# Minibinder mutations against bacterial tRNA-specific adenosine deaminase

The target is a bacterial tRNA-specific adenosine deaminase.

Target sequence: MILTPMEIALLEAQSAEKKGEIPVGAVIVHGKTIIARAGNYTKIPHDPTGHAEIRAIRMACRAFQNERIPDCDLYVTLEPCAMCAAAISFARIRRLYYAASDPKSGAVEHGPRFYQQPICHHVPDIYSGFKEREAAKLLKDFFAQKRR

Starting binder sequence: QNNLFDEAQLRALMVVVVRSIQKRKGRKLTREEILKIVKMLLKEQMDSTDEEQARKMLEEVIAAL

The two are predicted to dock like this:
Amino acid sequence: MILTPMEIALLEAQSAEKKGEIPVGAVIVHGKTIIARAGNYTKIPHDPTGHAEIRAIRMACRAFQNERIPDCDLYVTLEPCAMCAAAISFARIRRLYYAASDPKSGAVEHGPRFYQQPICHHVPDIYSGFKEREAAKLLKDFFAQKRR
Amino acid sequence: QNNLFDEAQLRALMVVVVRSIQKRKGRKLTREEILKIVKMLLKEQMDSTDEEQARKMLEEVIAAL
Repeated sequence: MILTPMEIALLEAQSAEKKGEIPVGAVIVHGKTIIARAGNYTKIPHDPTGHAEIRAIRMACRAFQNERIPDCDLYVTLEPCAMCAAAISFARIRRLYYAASDPKSGAVEHGPRFYQQPICHHVPDIYSGFKEREAAKLLKDFFAQKRR
Repeated sequence: QNNLFDEAQLRALMVVVVRSIQKRKGRKLTREEILKIVKMLLKEQMDSTDEEQARKMLEEVIAAL
């Protein structure tokens, strides 16, 4: 059985949720091969930069021994924030796939729209909406559980 | 750490990584260079520091290159 990269990112999001982390997951692929997979990990290590995208980028860059991974694609379950959008650009990632949009904190199609800014020198090809409903439901259920 | 890669998936990942690095550098990596990559990925992806597992994986990766 072969799961798609976004399905694997959703599994990482679910794993993060089980640890009490925000349920966001990310996967980096090279061609058809998964190079890195990670979930959000900010609360346990007290690390505000421990977003799924950052962790996945660090793992992939270490594996390739290169700060730039231009032949890799990144799949993430939630629209990247400004920090992650910039990191994706610095890593020279070829394609960015994100599932759920984030009107409050996202920086791709919302907020600062980082990839439209003159200071952004590398823009990935961007695709959104694949598995959007599943990703959004996971986040909605997580935050509803925490309210009360 | 992360137990979501099985050994076959990790071997495939290592082959892709080694080939990519060799293409970028314009040369073949030495056995020691490949072993360092194997050990790093076994530790990161399988939480393994088993030396015998690493050397077995090294031979499998080299054979697949």

Every structure and every effect on binding described here is computed rather than measured.

## The helices facing target Ile35, Arg62 and Phe64

The first variant combines p.Leu13Tyr and p.Arg24Val in helix 1. Binder Leu13 rests on target Ile35, while binder Arg24 hydrogen-bonds to the backbone of target Phe64 and Gln65 and lies against Asn66. The variant scores far below the reference (the best design so far, here the starting one), and no reliable bound arrangement emerges. Tyrosine may be too bulky, and valine cannot make arginine's hydrogen bonds, but either mutation could be responsible.

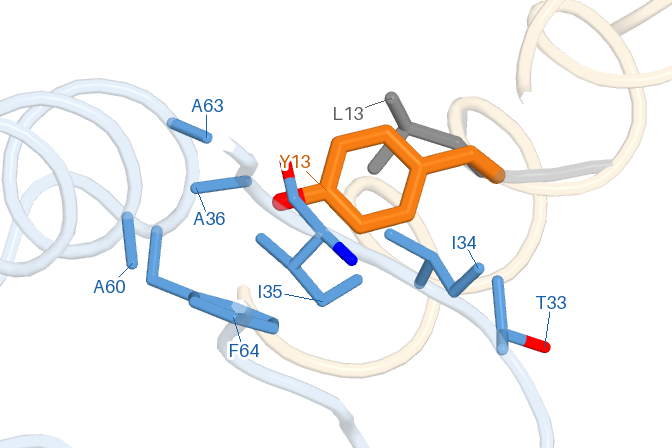
Binder p.Leu13Tyr overlaid on the earlier pose near target Ile35, Ala63 and Phe64, with the old side chain gray, the new one orange and target residues blue. Each close-up shows one of several predicted models, with close polar atoms joined by dashes; the discussion ignores those that don't recur across predictions.

The mutations p.Ser20Thr and p.Glu44Leu replace a serine that touches target Phe64 and a glutamate that forms a salt bridge with target Arg62. The pair is predicted to impair binding severely. The binder's placement becomes uncertain, so any explanation is tentative: leucine removes the charge pairing, and β-branched threonine may sit poorly in the helix.

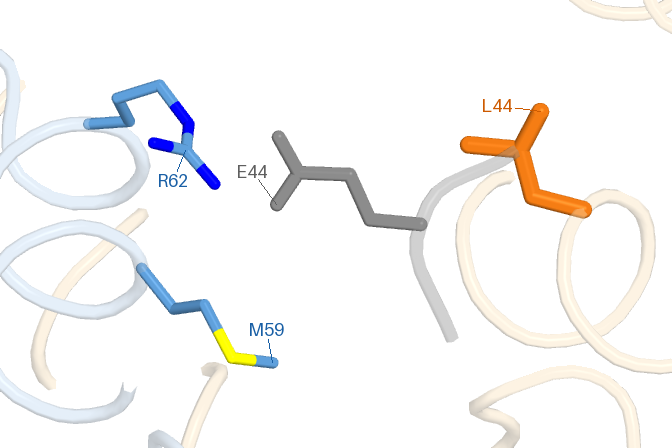
Binder p.Glu44Leu overlaid on the earlier pose, beside target Met59 and Arg62.

Binder Val16 sits against target His30 and Thr33, and binder Met40 against target Arg62. Changing them through p.Val16Asp and p.Met40Tyr is computed to be highly unfavorable. There is no dependable pose to inspect. Burying a charged aspartate where valine fitted is a plausible cost, although the rigid tyrosine ring could also contribute.

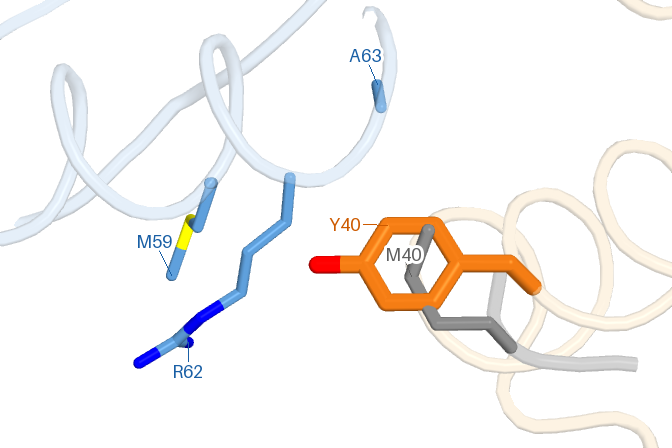
Binder p.Met40Tyr with target Met59, Arg62 and Ala63.

Next, p.Ala12Met alters a residue that grazes target Thr33, and p.Arg24Glu replaces the arginine bonded to the backbone of target Phe64 and Gln65. This variant underperforms the reference in silico. Binder Met12 still only grazes target Thr33, while binder Glu24 retains just a faint contact with target Asn66. The lost hydrogen bonds are the likelier cause, since a carboxylate cannot donate to backbone carbonyls.

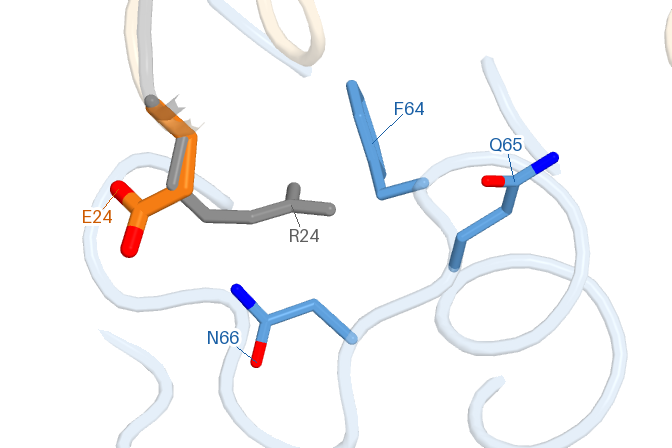
Binder p.Arg24Glu with target Phe64, Gln65 and Asn66.

## The periphery and the patch around target His30 and Phe64

The single mutation p.Ala64Lys lies in binder helix 3, where the alanine has no lasting contact with the target. It scores about level with the reference and is not carried forward. The lysine finds no stable partner either, which suggests that this position has little bearing on the interface.

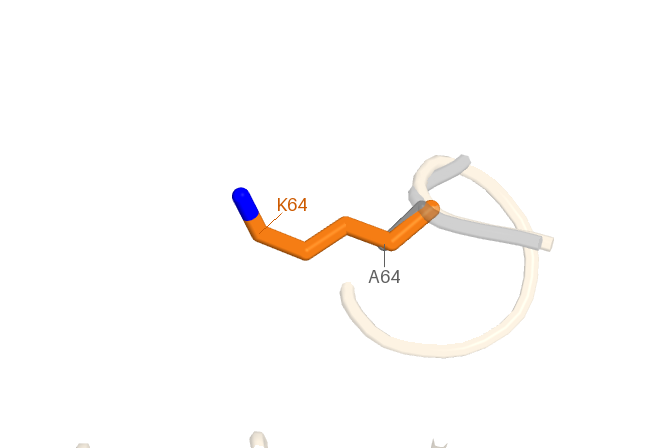
Binder p.Ala64Lys, with no target residue near enough to draw.

In the variant with p.Leu4Gly and p.Ser20Gln, the residues replaced are a loop leucine lying on target Arg37 and the serine beside target Phe64. It is predicted to bind better and becomes the reference, with both mutations kept. Binder Gln20 reaches target His30 as well as Phe64, and binder Val16 also gains contact with that phenylalanine. Binder Gly4 only brushes target Arg37. Glutamine's longer side chain may cover the aromatic patch more fully, and glycine may let the loop settle more easily, but their contributions are not separated.

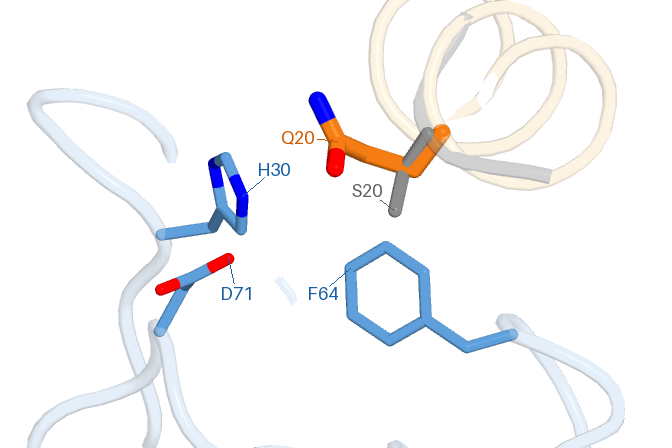
Binder p.Ser20Gln with target His30, Phe64 and Asp71.

Binder Ile21 nestles against target Phe64 and Gln65, and binder Leu41 against target Ala63. With p.Ile21Phe and p.Leu41Met, the design scores far below the new reference and cannot be placed on the target with confidence. Both mutations preserve hydrophobic character, so shape is the probable issue, perhaps too little room for a ring at position 21.

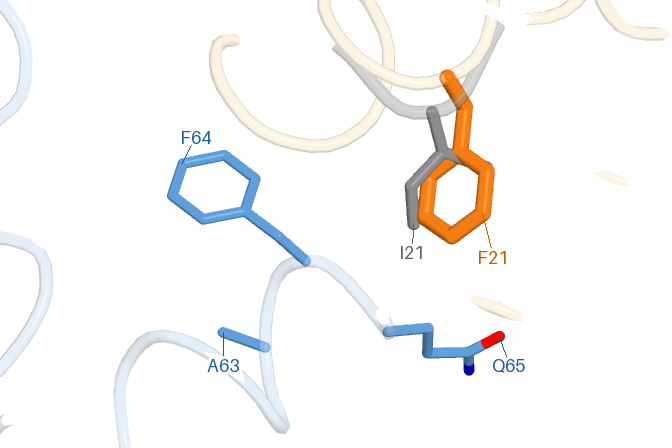
Binder p.Ile21Phe with target Ala63, Phe64 and Gln65.

Another variant pairs p.Gln1Asn, at a terminus with no regular target partner, with p.Leu13Gln, at the leucine covering target Ile35. It is predicted to bind much worse. Binder Asn1 stays free, and binder Gln13 still touches target Ile35 and even hydrogen-bonds to its backbone. Binder Met40 also sits more firmly on target Arg62 and Ala63. However, binder Phe5 leaves target Ile34 and Arg37, and binder Asn3 loses its backbone hydrogen bond to that arginine. A polar residue at position 13 seems to gain one bond at the price of dislodging the loop.

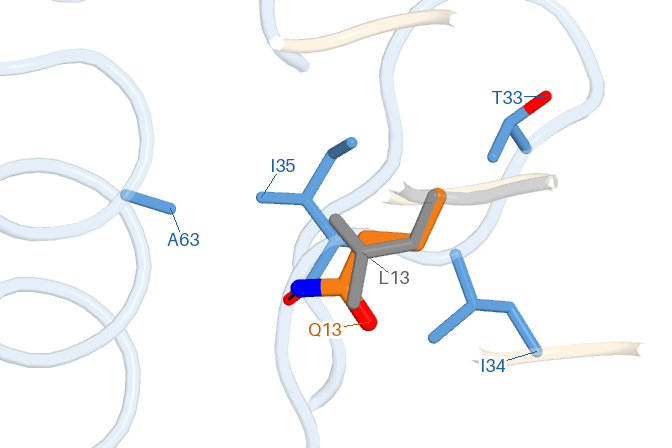
Binder p.Leu13Gln with target Thr33, Ile34, Ile35 and Ala63.

The mutations p.Leu10Val and p.Lys36Glu affect two helical residues that have no persistent target contact. Together they are computed to be unfavorable. Neither replacement engages the target, so the contacts do not explain the result. Altered helix stability or overall charge is a possibility.

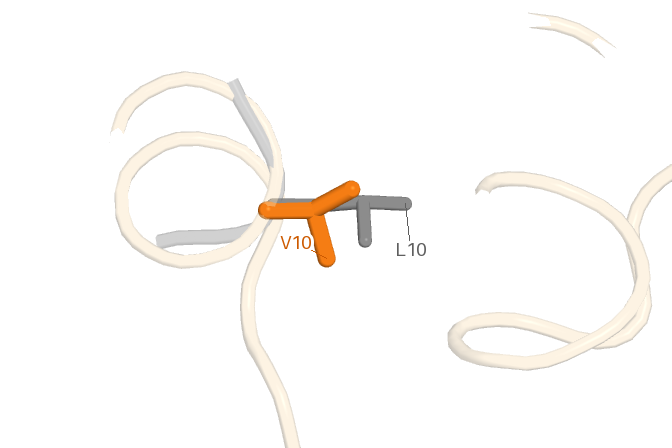
Binder p.Leu10Val, with no target residue within drawing range.

## Helix 2 and the neighboring loop and helix 1 contacts

In helix 2, p.Met40Arg replaces a methionine that by now only skims target Arg62 and Ala63, and p.Leu41Val shortens the leucine resting on target Ala63. The variant outperforms the reference in silico, and both mutations are carried forward. Binder Arg40 lies along target Arg62, while binder Val41 hardly reaches target Ala63. Binder Gln45 now contacts target Met59 and hydrogen-bonds to the backbone of target Ile35, although the bond from binder Asn3 to target Arg37 is lost. The pair may allow helix 2 to reseat so that position 45 joins the interface.

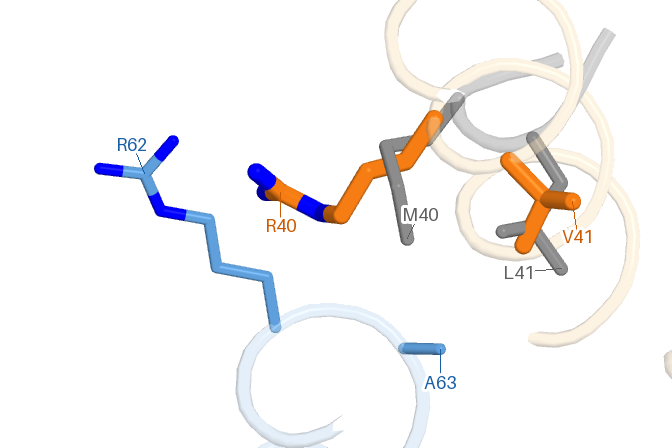
Binder p.Met40Arg and p.Leu41Val with target Arg62 and Ala63.

Binder Phe5 spreads over Ile34, Ala36 and Arg37 of a target strand, and binder Ile37 lightly touches target Gln65. Introducing p.Phe5Leu and p.Ile37Trp is predicted to impair binding greatly. Binder Leu5 keeps target Ile34 and Arg37 but misses Ala36. Binder Trp37 settles on target Gln65, and binder Asn3 picks up target Met59 and the Ile35 backbone. Against these gains, binder Gly4 loses a backbone hydrogen bond to target Arg37, and binder Val16 and Ile21 part from target Ile35 and Phe64, respectively. A smaller loop anchor, a bulky tryptophan, or both may shift the binder from its seat.

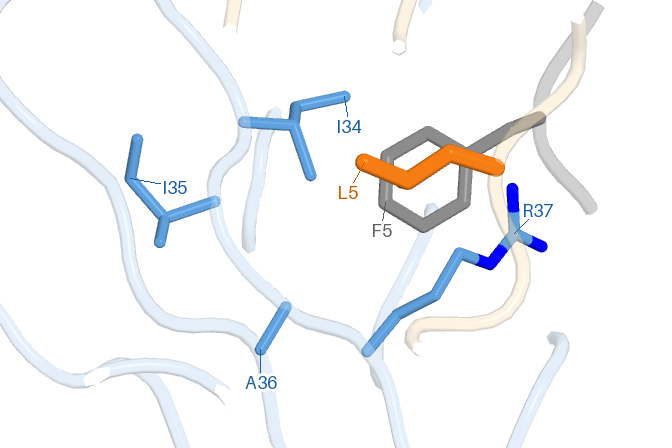
Binder p.Phe5Leu with target Ile34, Ile35, Ala36 and Arg37.

The next variant carries p.Val17Pro, at a valine touching target Ala63 and Phe64, and p.Gln20Ser, at the glutamine spanning target His30 and Phe64. It scores far below the reference. The binder adopts a different pose, with both new residues against target Tyr127 and the serine hydrogen-bonded to the backbone of target Ser128. Serine at position 20 is compatible with the original site in the starting design, so the stronger suspect is proline, which interrupts a helix's backbone hydrogen bonding.

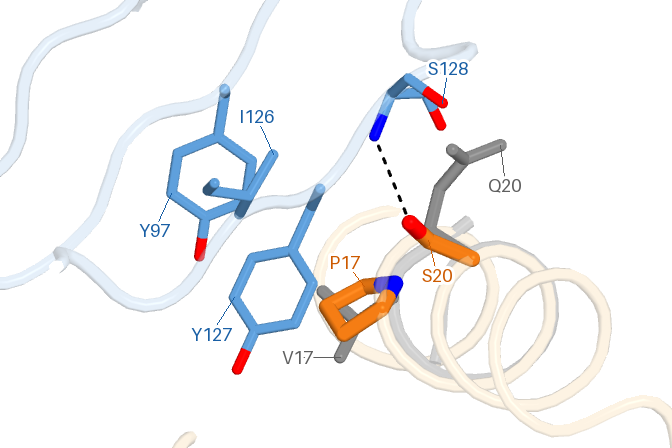
Binder p.Gln20Ser and p.Val17Pro near target Tyr97, Ile126, Tyr127 and Ser128, with the old binder overlaid on the new pose.

Binder Arg40 contacts target Arg62, and binder Glu44 now makes only glancing contact with target Met59 and Arg62. The combination of p.Arg40His and p.Glu44Lys is predicted to bind worse. Binder His40 still meets target Arg62, whereas binder Lys44 has no consistent partner. The lysine may be repelled by that arginine, and histidine offers less reach than the residue it replaces.

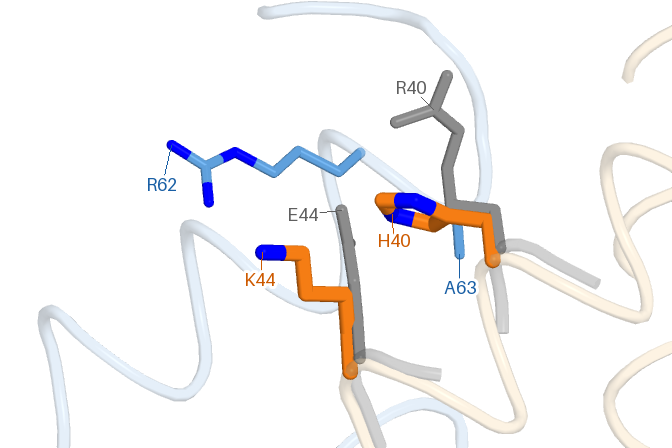
Binder p.Arg40His and p.Glu44Lys with target Arg62 and Ala63.

## The target strand at Ile35 and nearby Met59

The mutation p.Gln1Asp changes the free terminus, while p.Phe5Val replaces the ring lying across target Ile34, Ala36 and Arg37. This variant underperforms by a wide margin in silico. Binder Asp1 remains unengaged, and binder Val5 keeps only a marginal contact with target Arg37. Binder Gly4 again loses its bond to target Arg37, and binder Val16 its contact with target Ile35. These losses accompany both smaller replacements of Phe5, suggesting that its ring holds the loop against the strand.

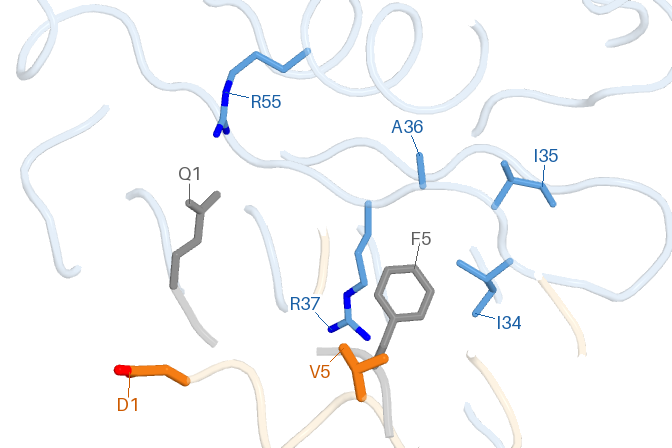
Binder p.Phe5Val and p.Gln1Asp with target Ile34, Ile35, Ala36, Arg37 and Arg55.

The mutations p.Arg24Lys and p.Gln45Met replace two residues that hydrogen-bond to the target backbone: the arginine at Phe64 and Gln65, and the glutamine at Ile35. The result is computed to be unfavorable. Binder Lys24 merely grazes target Asn66, and binder Met45 keeps the contact with target Met59 but not the hydrogen bond. Binder Ile21 leaves target Phe64 and Gln65, while binder Arg40 moves from target Arg62 to Gln65 and the Ala63 backbone. The lost bonds probably matter, and positive charge alone does not appear to reproduce arginine's grip.

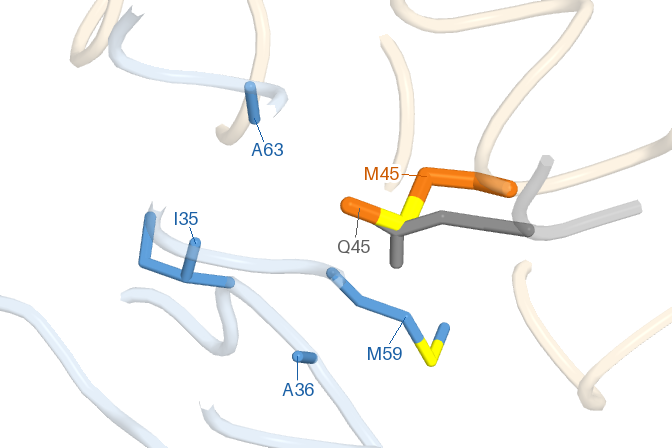
Binder p.Gln45Met with target Ile35, Ala36, Met59 and Ala63.

On its own, p.Gln45Tyr replaces the glutamine that touches target Met59 and bonds to the target Ile35 backbone. It is predicted to improve binding and gives the new reference. Binder Tyr45 preserves both interactions. Binder Phe5 gains target Ile35 as binder Val16 loses it, and binder Arg40 trades its packing against target Arg62 for contact with Gln65 and a bond to the Ala63 backbone. Tyrosine likely suits this spot because it combines a hydrogen-bonding hydroxyl with a broad, rigid surface for the methionine.

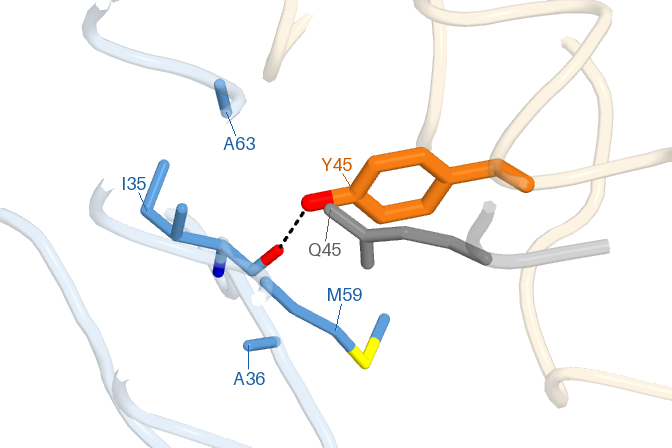
Binder p.Gln45Tyr with target Ile35, Ala36, Met59 and Ala63.

## The whole interface

The best design overall carries p.Leu4Gly, p.Ser20Gln, p.Met40Arg, p.Leu41Val and p.Gln45Tyr. It scores far above the starting design, and its interface is predicted with confidence.

Final binder sequence: QNNGFDEAQLRALMVVVVRQIQKRKGRKLTREEILKIVKRVLKEYMDSTDEEQARKMLEEVIAAL

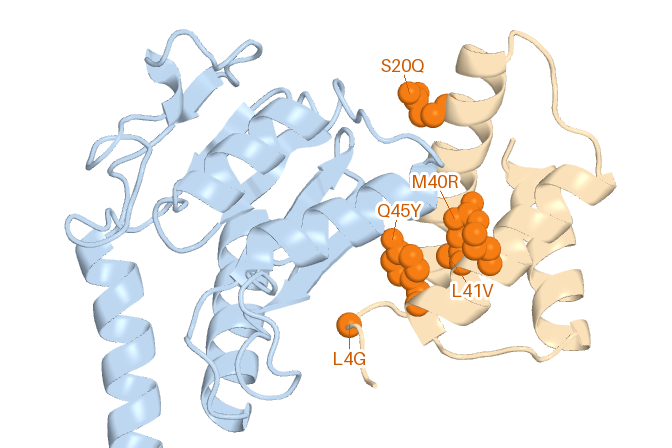
The final complex, with the target pale blue, the binder pale orange and side chains that differ from the start as orange spheres.

The predictions favor a binder that covers the target strand from Thr33 to Arg37 and the helix end around Ala63 and Phe64. On the binder, that means an aromatic Phe5 on the strand, compact aliphatic side chains at Leu13, Val16, Val17 and Ile21, and a Gln20 long enough to reach both target His30 and Phe64.

They also favor hydrogen bonds to the target backbone around this patch. Binder Gly4 bonds through its own backbone to target Arg37, while binder Arg24 reaches the backbone of target Phe64 and Gln65, and binder Arg40 that of target Arg62 and Ala63. Binder Tyr45, the only gain traced to a single mutation, bonds to target Ile35 while covering Met59.

The predictions argue against shrinking binder Phe5, placing polar residues at 13 or 16, putting proline in helix 1, adding large rings at 13, 21 or 37, and replacing Arg24 or Glu44. These cautions all come from paired mutations, so the cost of each individual change remains an inference.